The target was a ricin-type beta-trefoil lectin protein from Actinomycetes.

Target sequence: MSRTRKRQMIRAAAVTGAALFTLAAGLTAPAHATPAAPGSFFTIRPDHARGSMCLDVAHASAAHGADVVQARCTPGNRNQHWTLVPLGGNLFEIRPRHAGNKCLDVANASRAHGADVIQGGRCTGGSNQAWFFRGSTETSRGQVVPSIGGLVEVRPSHARSMCLDVAHLSIAHGANVLQGRCWNGPNQLWRFTPAR

Starting nanobody, numbered sequentially along the chain: QVQLVESGGGLAQAGGSLRLSCAASGRTSSIAVMAWFRQPPGKEREFVAAGLFEEGATYYADSVKGRFTISRDNAKNTVYLQMNSLKPEDTAVYYCAAELKYYTNPNDGFDYWGQGTQVTVSS

Backbone model:
């Protein structure tokens, strides 16, 4: 059972004199970030679009090679829900809910900036379908995962200097998602948010 | 095919202001994103601000939000960085960079870079 939401309650140190200060000092539980636990489903949202856009398999296609895009977040769209499947070594498959035998995939295992990111037709175990996270992370069962609501880079194992990237910082519905060289731009920083 | 020229760097006191300019020439219709980066002494180059040419959106590194403003003059193909409330930590060489609409460089998303302009902020 996860105890994840501790509302911040700022309490002042004890103050002498007019001791009517009800500012309660320091009674905060330790902050506890909630890991994006493998097996649960999340939306994955790029920071530059301020929560309005989601990682999306275009048209909810179940096909190999289906485009992965940025799309307006729509409640209930299973093609915008993703789960992490551990591979060991802090590596994960990222699988869409609508087609759970498919994987987030860098097309042709390309190592190039600008390479397309697609839905792979089967999860092959290839390093171009194995992803790791940097940034606001937590440990879940010995694996490094995103902290819920925190910002992370999502990086493919075969090209570790590359990041999941929304092309050109676009805020458009349908903008392409690709492998881009990591430069710390907001189009390469992603939030994992529980899918409902 | 795109050339970028920065200007406006110099010496400022803490709390002061500077305005950097980046003039783009050549095939400027091929540019998707203009950005400012900086390289502090002894550190790696870091993102400062970016602007989308066609969509008007702007983005800032956390360290400069509220103090720096990126803007552009479409008629002059010029991007500005207004730097207010300067701190000694803002001391760096500032670079203008452009990302093209096409992916022509497999190793870097920013295809063109200016030569850099020094900004020095004294306490």
């Amino acid at each position: 059972m996860s105890r994840t939401r501790k509302r911040q309650m700022i309490r002042a140190a004890a103050v002498t004199g007019a001791a009517l200060f009800t500012l309660a000092a320091g009674l905060t539980a330790p902050a506890h970030a909630t890991p994006a636990a493998p097996g649960s489903f999340f939306t994955i949202r790029p920071d530059h679009a301020r929560g309005s856009m989601c990682l999306d398999v275009a048209h909810a296609s179940a096909a190999h090679g289906a485009d992965v895009v940025q799309a307006r977040c729509t409640p209930g769209n299973r093609n915008q829900h993703w789960t992490l499947v551990p591979l060991g070594g802090n590596l994960f498959e990222i699988r869409p809910r609508h087609a759970g035998n498919k994987c987030l995939d860098v097309a042709n295992a390309s190592r190039a900036h600008g390479a397309d990111v697609i839905q792979g037709g089967r999860c092959t175990g290839g390093s171009n379908q194995a992803w790791f996270f940097r940034g606001s992370t937590e440990t879940s069962r010995g694996q490094v995962v995103p902290s819920i609501g925190g910002l992370v880079e999502v990086r493919p194992s075969h090209a570790r200097s590359m990041c999941l990237d929304v092309a050109h910082l676009s805020i458009a519905h349908g903008a392409n998602v690709l492998q881009g060289r990591c430069w710390n731009g907001p189009n390469q920083l992603w939030r994992f948010t529980p899918a409902r | 095919q795109v050339q970028l020229v920065e200007s406006g760097g110099g010496l400022a006191q803490a709390g002061g202001s500077l305005r950097l300019s980046c003039a783009a020439s050549g095939r400027t219709s091929s540019i998707a994103v203009m950005a400012w980066f900086r390289q502090p002494p002894g550190k790696e180059r870091e993102f400062v601000a970016a602007g989308l040419f066609e969509e008007g959106a702007t983005y800032y590194a956390d360290s400069v939000k509220g103090r720096f403003t990126i803007s552009r003059d479409n008629a002059k193909n010029t991007v500005y960085l207004q730097m207010n409330s300067l701190k000694p930590e803002d001391t760096a060489v500032y670079y203008c960079a452009a990302e093209l609409k096409y992916y022509t460089n497999p190793n870097d998303g920013f295809d063109y870079w200016g030569q850099g302009t020094q900004v020095t902020v004294s306490s």

All structures and binding changes described here were computed for each variant, not measured.

The first step, G109P in the binder's CDR3 loop, was predicted to weaken binding. The glycine had only grazed the target's H113 and R181. Proline restricts the backbone and lacks an amide hydrogen, which may not have suited the loop as it stood, but the variant could not be placed reliably enough to tell. The starting design remained the baseline.

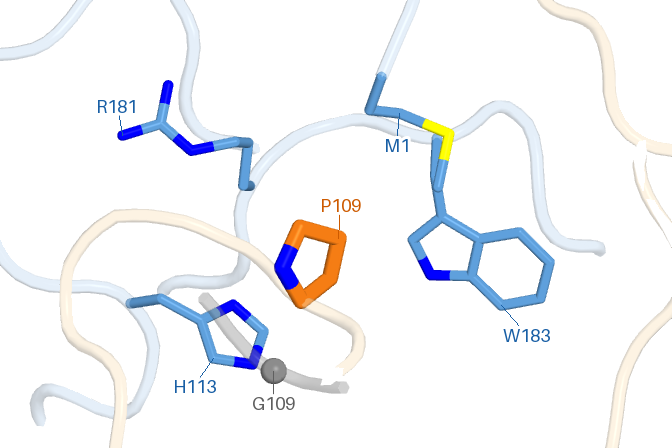
G109P near target H113, R181 and W183, with the old side chain in gray, the new one in orange and target residues in blue. The close-ups each come from a single predicted structure, whose polar contacts are dashed; the text follows the consensus of the predictions, so the two can differ.

Next door, D108S left predicted binding about the same. The aspartate had rested against the target's R181, whereas the smaller, neutral serine only brushed R181 and H113. The binder's framework residue F47 also lost contact with target P186. An acid beside an arginine can look important, but this charge apparently contributed little overall. The baseline was unchanged.

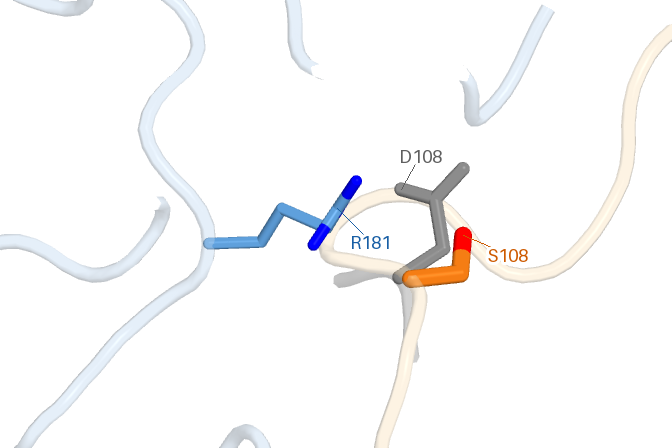
D108S beside target R181.

With D108H, the nanobody was predicted to bind more weakly. A bulkier ring replaced the aspartate that had lain against target R181, and the modelled complex became too uncertain to give new contacts. Since serine had been tolerated, size or shape seemed a likelier cause than loss of the charge. The substitution was dropped.

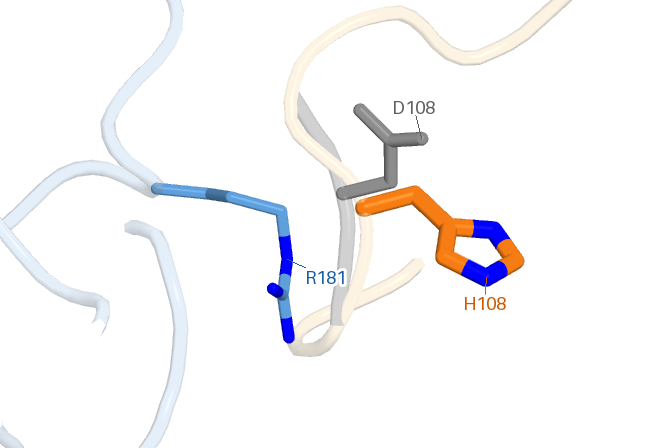
D108H beside target R181.

A57V, in CDR2, gave a design predicted to bind more tightly. The alanine had made no consistent contact, while the valine just reached the target's I171. The binder's E55 also settled against I171 and its T58 backbone formed a hydrogen bond to target R50, although binder D108 loosened its contact with R181. The larger hydrophobic side chain may have helped seat CDR2 against the isoleucine. This variant became the baseline.

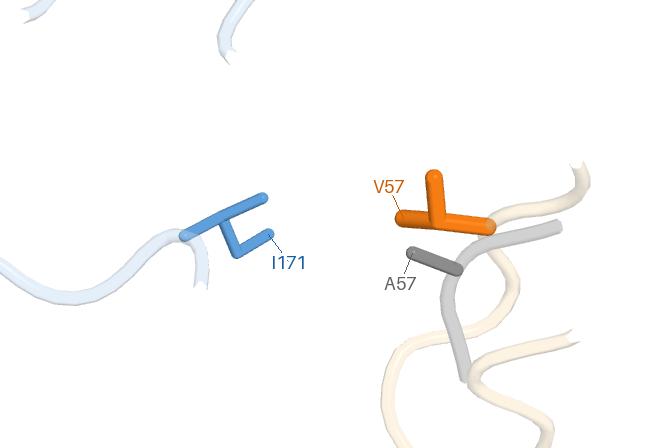
A57V next to target I171.

G109P was then tried with V57 in place, and predicted binding was far weaker. As before, the glycine had barely reached target H113 and R181, and the proline variant had no dependable placement on the target. The contacts therefore offered no explanation, and the baseline kept its glycine.

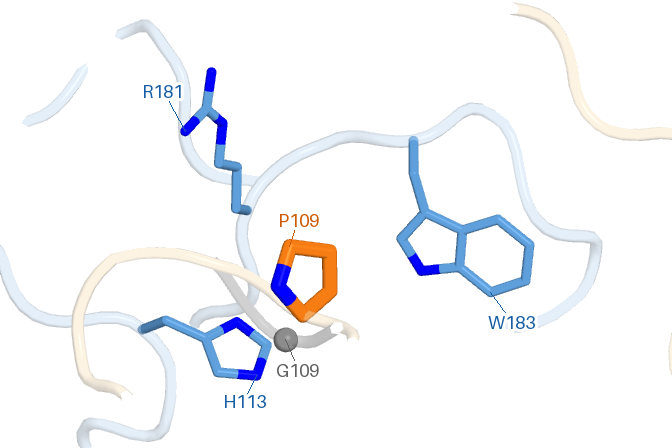
G109P with target H113, R181 and W183.

The paired substitution L52N/D108S was predicted to tighten binding. In CDR2, the leucine had leaned on target L169, whereas the asparagine hydrogen-bonded to the backbone of target H168. The binder's E55 traded its side-on contact with I171 for hydrogen bonds to the I171 backbone and to target S170, against which it now lay. The bond from binder T58 to target R50 disappeared. In CDR3, serine skimmed target H113 and R181 much as aspartate had.

The new polar contacts suggested that CDR2 had found a better fit along this target loop. However, L52N was never tested alone, and D108S had been neutral only in an earlier background, so neither could be given the credit. Both entered the baseline.

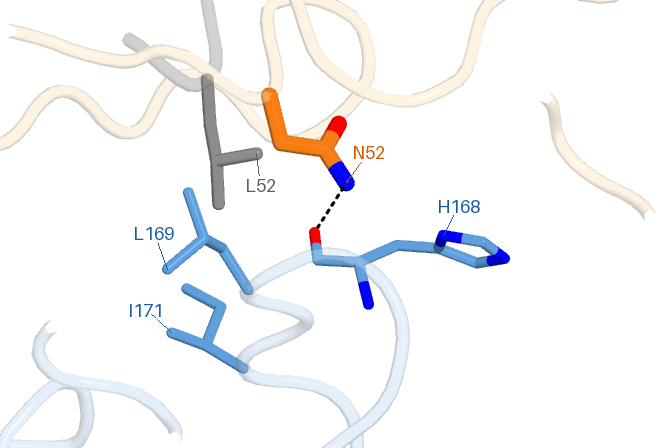
L52N beside target H168, L169 and I171.

On this baseline, G109P was predicted to bind more tightly. The glycine had been making a backbone hydrogen bond to target H113. Proline gave that up and lay against target R181 and W183, where its ring could meet the arginine's aliphatic stem and the tryptophan's flat surface. The binder's Y103 also lost its hydrogen bond to target H168.

The same substitution had twice weakened predicted binding, so its effect depended on its surroundings. Perhaps the neighboring serine or the rearranged CDR2 now allowed the loop to take a shape that proline could hold. P109 was carried forward.

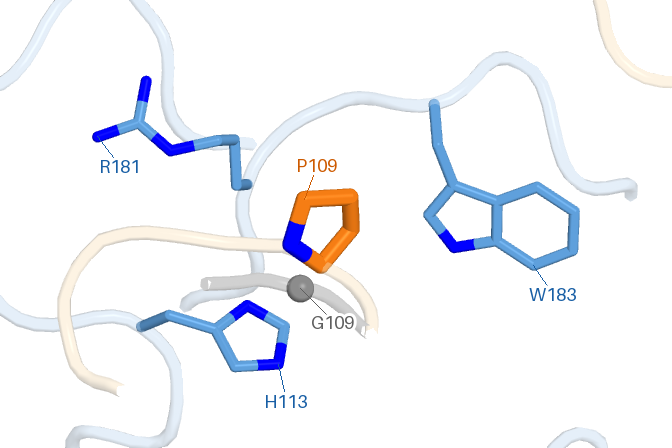
G109P alongside target H113, R181 and W183.

P109D made predicted binding far weaker. The aspartate still touched target R181 and W183, and it even restored the backbone hydrogen bond to target H113, so the contacts alone did not explain the drop. Losing proline's rigidity, or placing a charge against the tryptophan, may have outweighed that bond. The baseline retained proline.

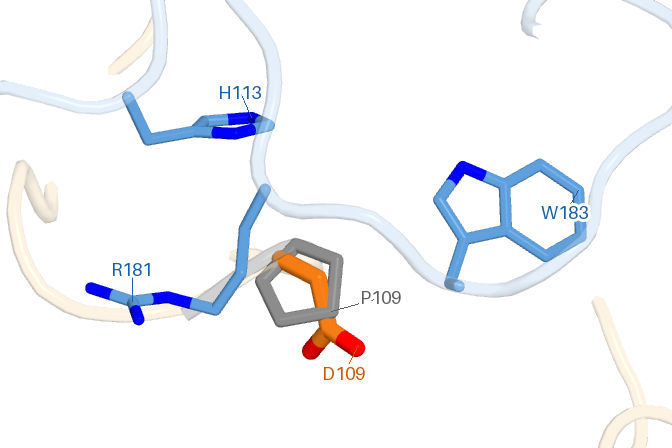
P109D with target H113, R181 and W183.

The next step combined E55D/Y103F, and the variant was predicted to bind much more weakly. In CDR2, the shorter aspartate kept the hydrogen bond to the target's I171 backbone and pressed against that residue, but it lost both the bond and the contact with target S170. In CDR3, phenylalanine covered target H113, G114, H168 and L178 just as tyrosine had. The visible loss pointed to glutamate's extra reach, although a role for the tyrosine hydroxyl could not be excluded. Neither substitution was kept.

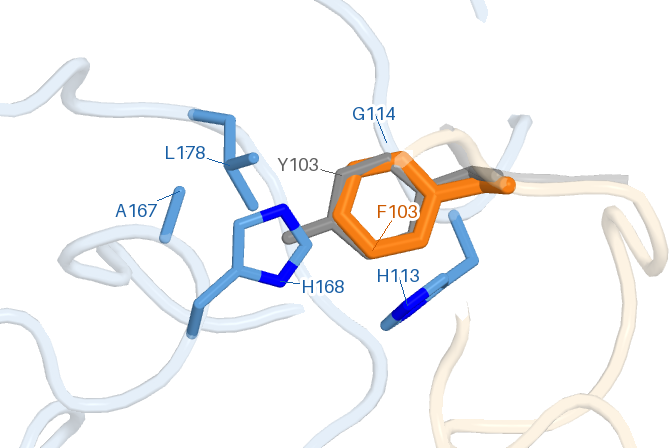
Y103F among target H113, G114, A167, H168 and L178.

Tighter binding was predicted for S108G. Serine and glycine both made only glancing contact with target H113 and R181, and the binder's P106 lost its contact with target A112, so no new interaction accounted for the gain. Glycine can adopt backbone angles that are unfavorable for other residues, which may have eased the turn leading into P109. The design with G108 became the baseline.

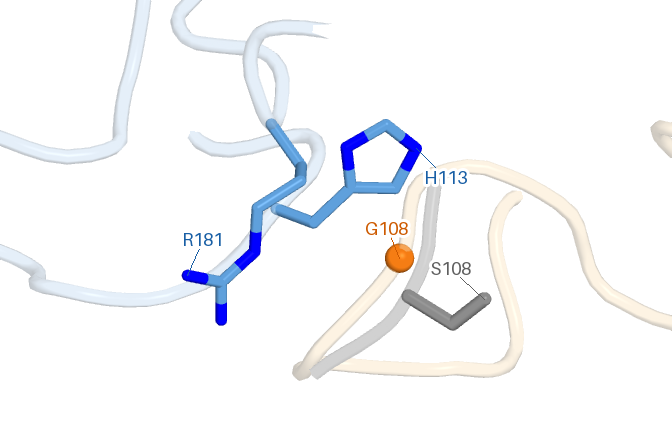
S108G near target H113 and R181.

G108D, which restored the starting residue, was predicted to weaken binding sharply. Like the glycine, the aspartate scarcely reached target H113 and R181, and the return of the contact between binder P106 and target A112 did not compensate. Aspartate and serine had been interchangeable before P109 arrived, but in its presence both fared worse than glycine. That pattern suggested a preference set by loop shape rather than by attraction to the arginine. G108 stayed.

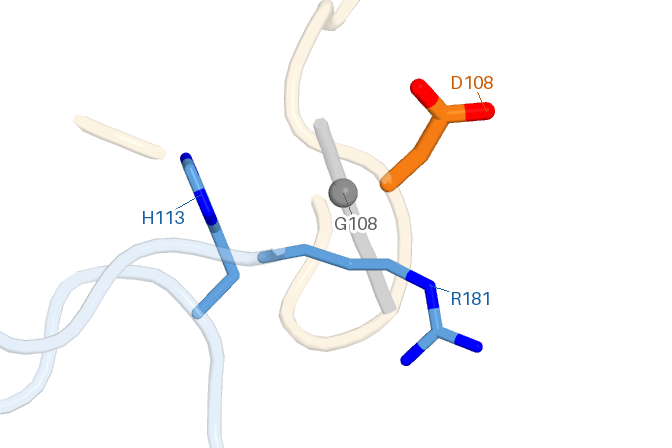
G108D near target H113 and R181.

A large loss in predicted binding followed P109L. Leucine met target R181 and W183 as proline had, and binder P106 again touched target A112, leaving no obvious missing contact. Because both a charged and a hydrophobic replacement had now fared badly, greasiness alone seemed insufficient here. Proline's compact ring and fixed backbone were the more plausible assets, and the baseline kept them.

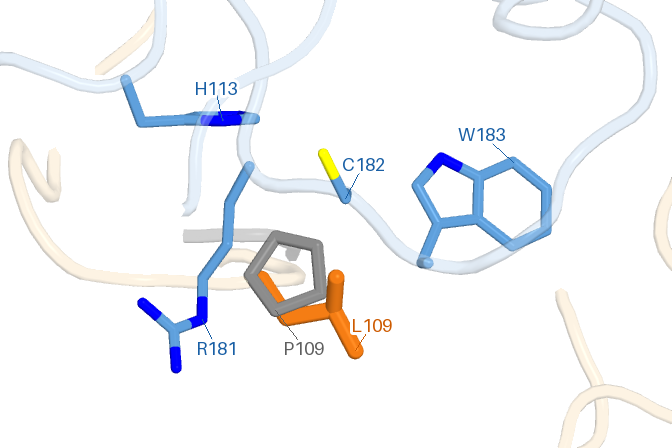
P109L beside target H113, R181, C182 and W183.

P106T/N107Y, also in CDR3, made no appreciable difference to predicted binding. Threonine preserved the proline's backbone-to-backbone hydrogen bond with target H113 and added contact with target A112. Tyrosine lay against target R181 but lost the hydrogen bond that the asparagine's backbone had made to it. These gains and losses may have cancelled, or each may have been minor. The pair was not adopted.

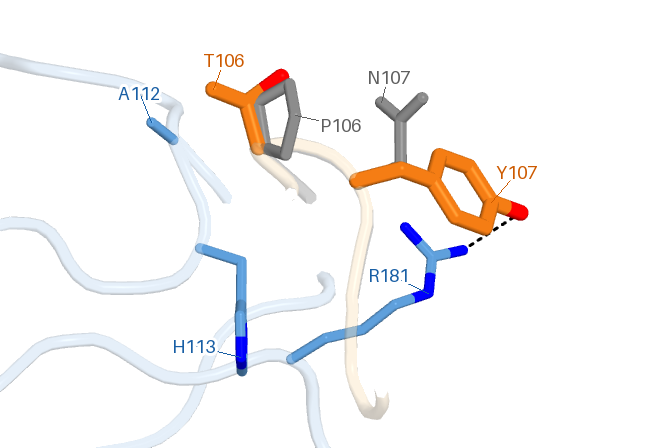
P106T/N107Y with target A112, H113 and R181.

After P106A on its own, predicted binding was again essentially unchanged. Alanine made the same main-chain hydrogen bond to target H113 as proline and threonine had. This position seemed to contribute through its backbone, so unlike position 109 it had no special need for proline. The baseline kept P106.

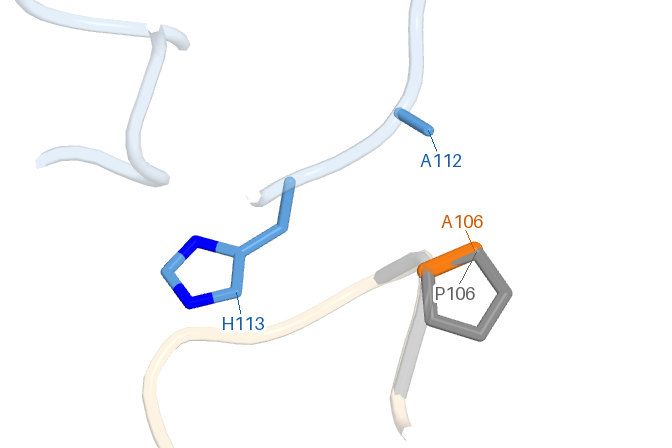
P106A near target A112 and H113.

Back in CDR2, Y59F was predicted to bind about as tightly as the baseline. Phenylalanine lost the tyrosine's hydrogen bond to the backbone of target H48, but its ring still nestled against target H48, L169 and P186. The binder's V33 also slipped out of contact with L169. The hydroxyl thus appeared dispensable as long as the ring remained, and the baseline stood.

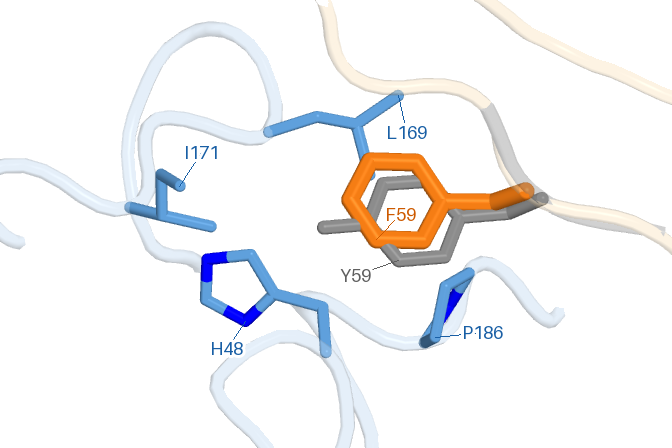
Y59F among target H48, L169, I171 and P186.

Y59S weakened predicted binding. Serine touched only target P186, giving up the tyrosine's contacts with H48 and L169 along with the hydrogen bond. Binder F47 regained contact with P186, while binder V33 again lost L169. Phenylalanine had shed both the hydrogen bond and the V33 contact without harm, so the missing aromatic ring was the likely cause. Y59 was retained.

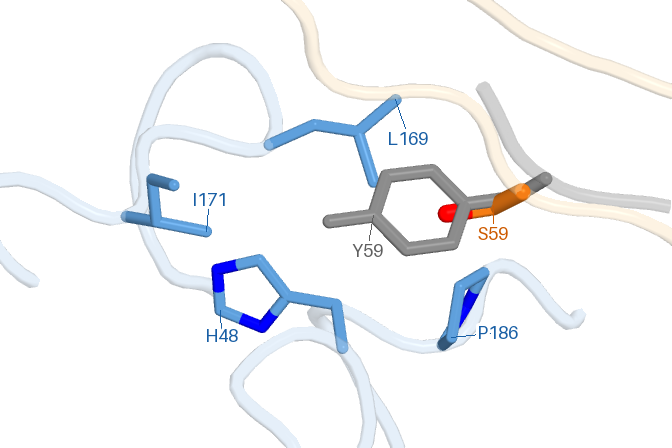
Y59S among target H48, L169, I171 and P186.

The best design overall carried L52N/A57V/D108G/G109P. It was predicted to bind far more tightly than the starting nanobody, and its interface was modelled with confidence.

Final sequence: QVQLVESGGGLAQAGGSLRLSCAASGRTSSIAVMAWFRQPPGKEREFVAAGNFEEGVTYYADSVKGRFTISRDNAKNTVYLQMNSLKPEDTAVYYCAAELKYYTNPNGPFDYWGQGTQVTVSS

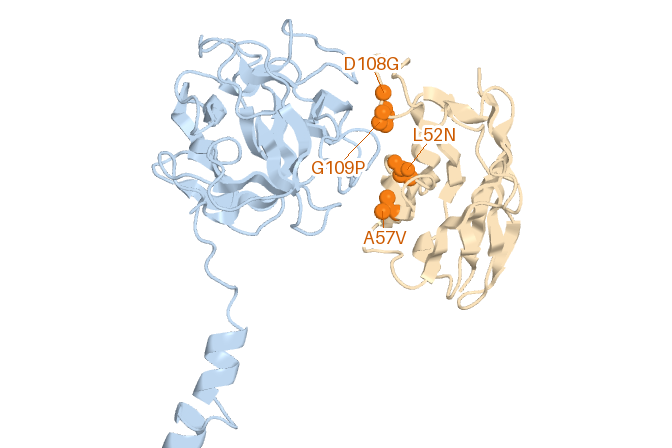
The final complex, with the target in pale blue, the binder in pale orange and side chains that differ from the start as orange spheres.

The predictions favored a binder that engaged the target loop from H168 to I171 together with the patch around R181 and W183. Target H168 was surrounded by binder A32, V33, E99 and Y103, with hydrogen bonds from E99, the K101 backbone and N52. Target W183 was covered by binder F37, F47, P109 and F110. Many of these positions were never varied, so their roles rested on modelled contacts alone.

In the binder's CDR2, the predictions favored an aromatic ring at 59, with or without a hydroxyl, and a hydrophobic valine at 57 against target I171. They also supported asparagine at 52 and a glutamate at 55 long enough to reach target S170, though both were changed only in pairs. In CDR3, they favored glycine at 108 followed by proline at 109, with the proline helping only after L52N/D108S was in place. Position 106 accepted different side chains while its backbone held target H113.

The choices to avoid, by these predictions, were serine at 59, the E55D/Y103F pair, histidine at 108 in the starting loop, aspartate at 108 beside the proline, and aspartate or leucine in place of that proline.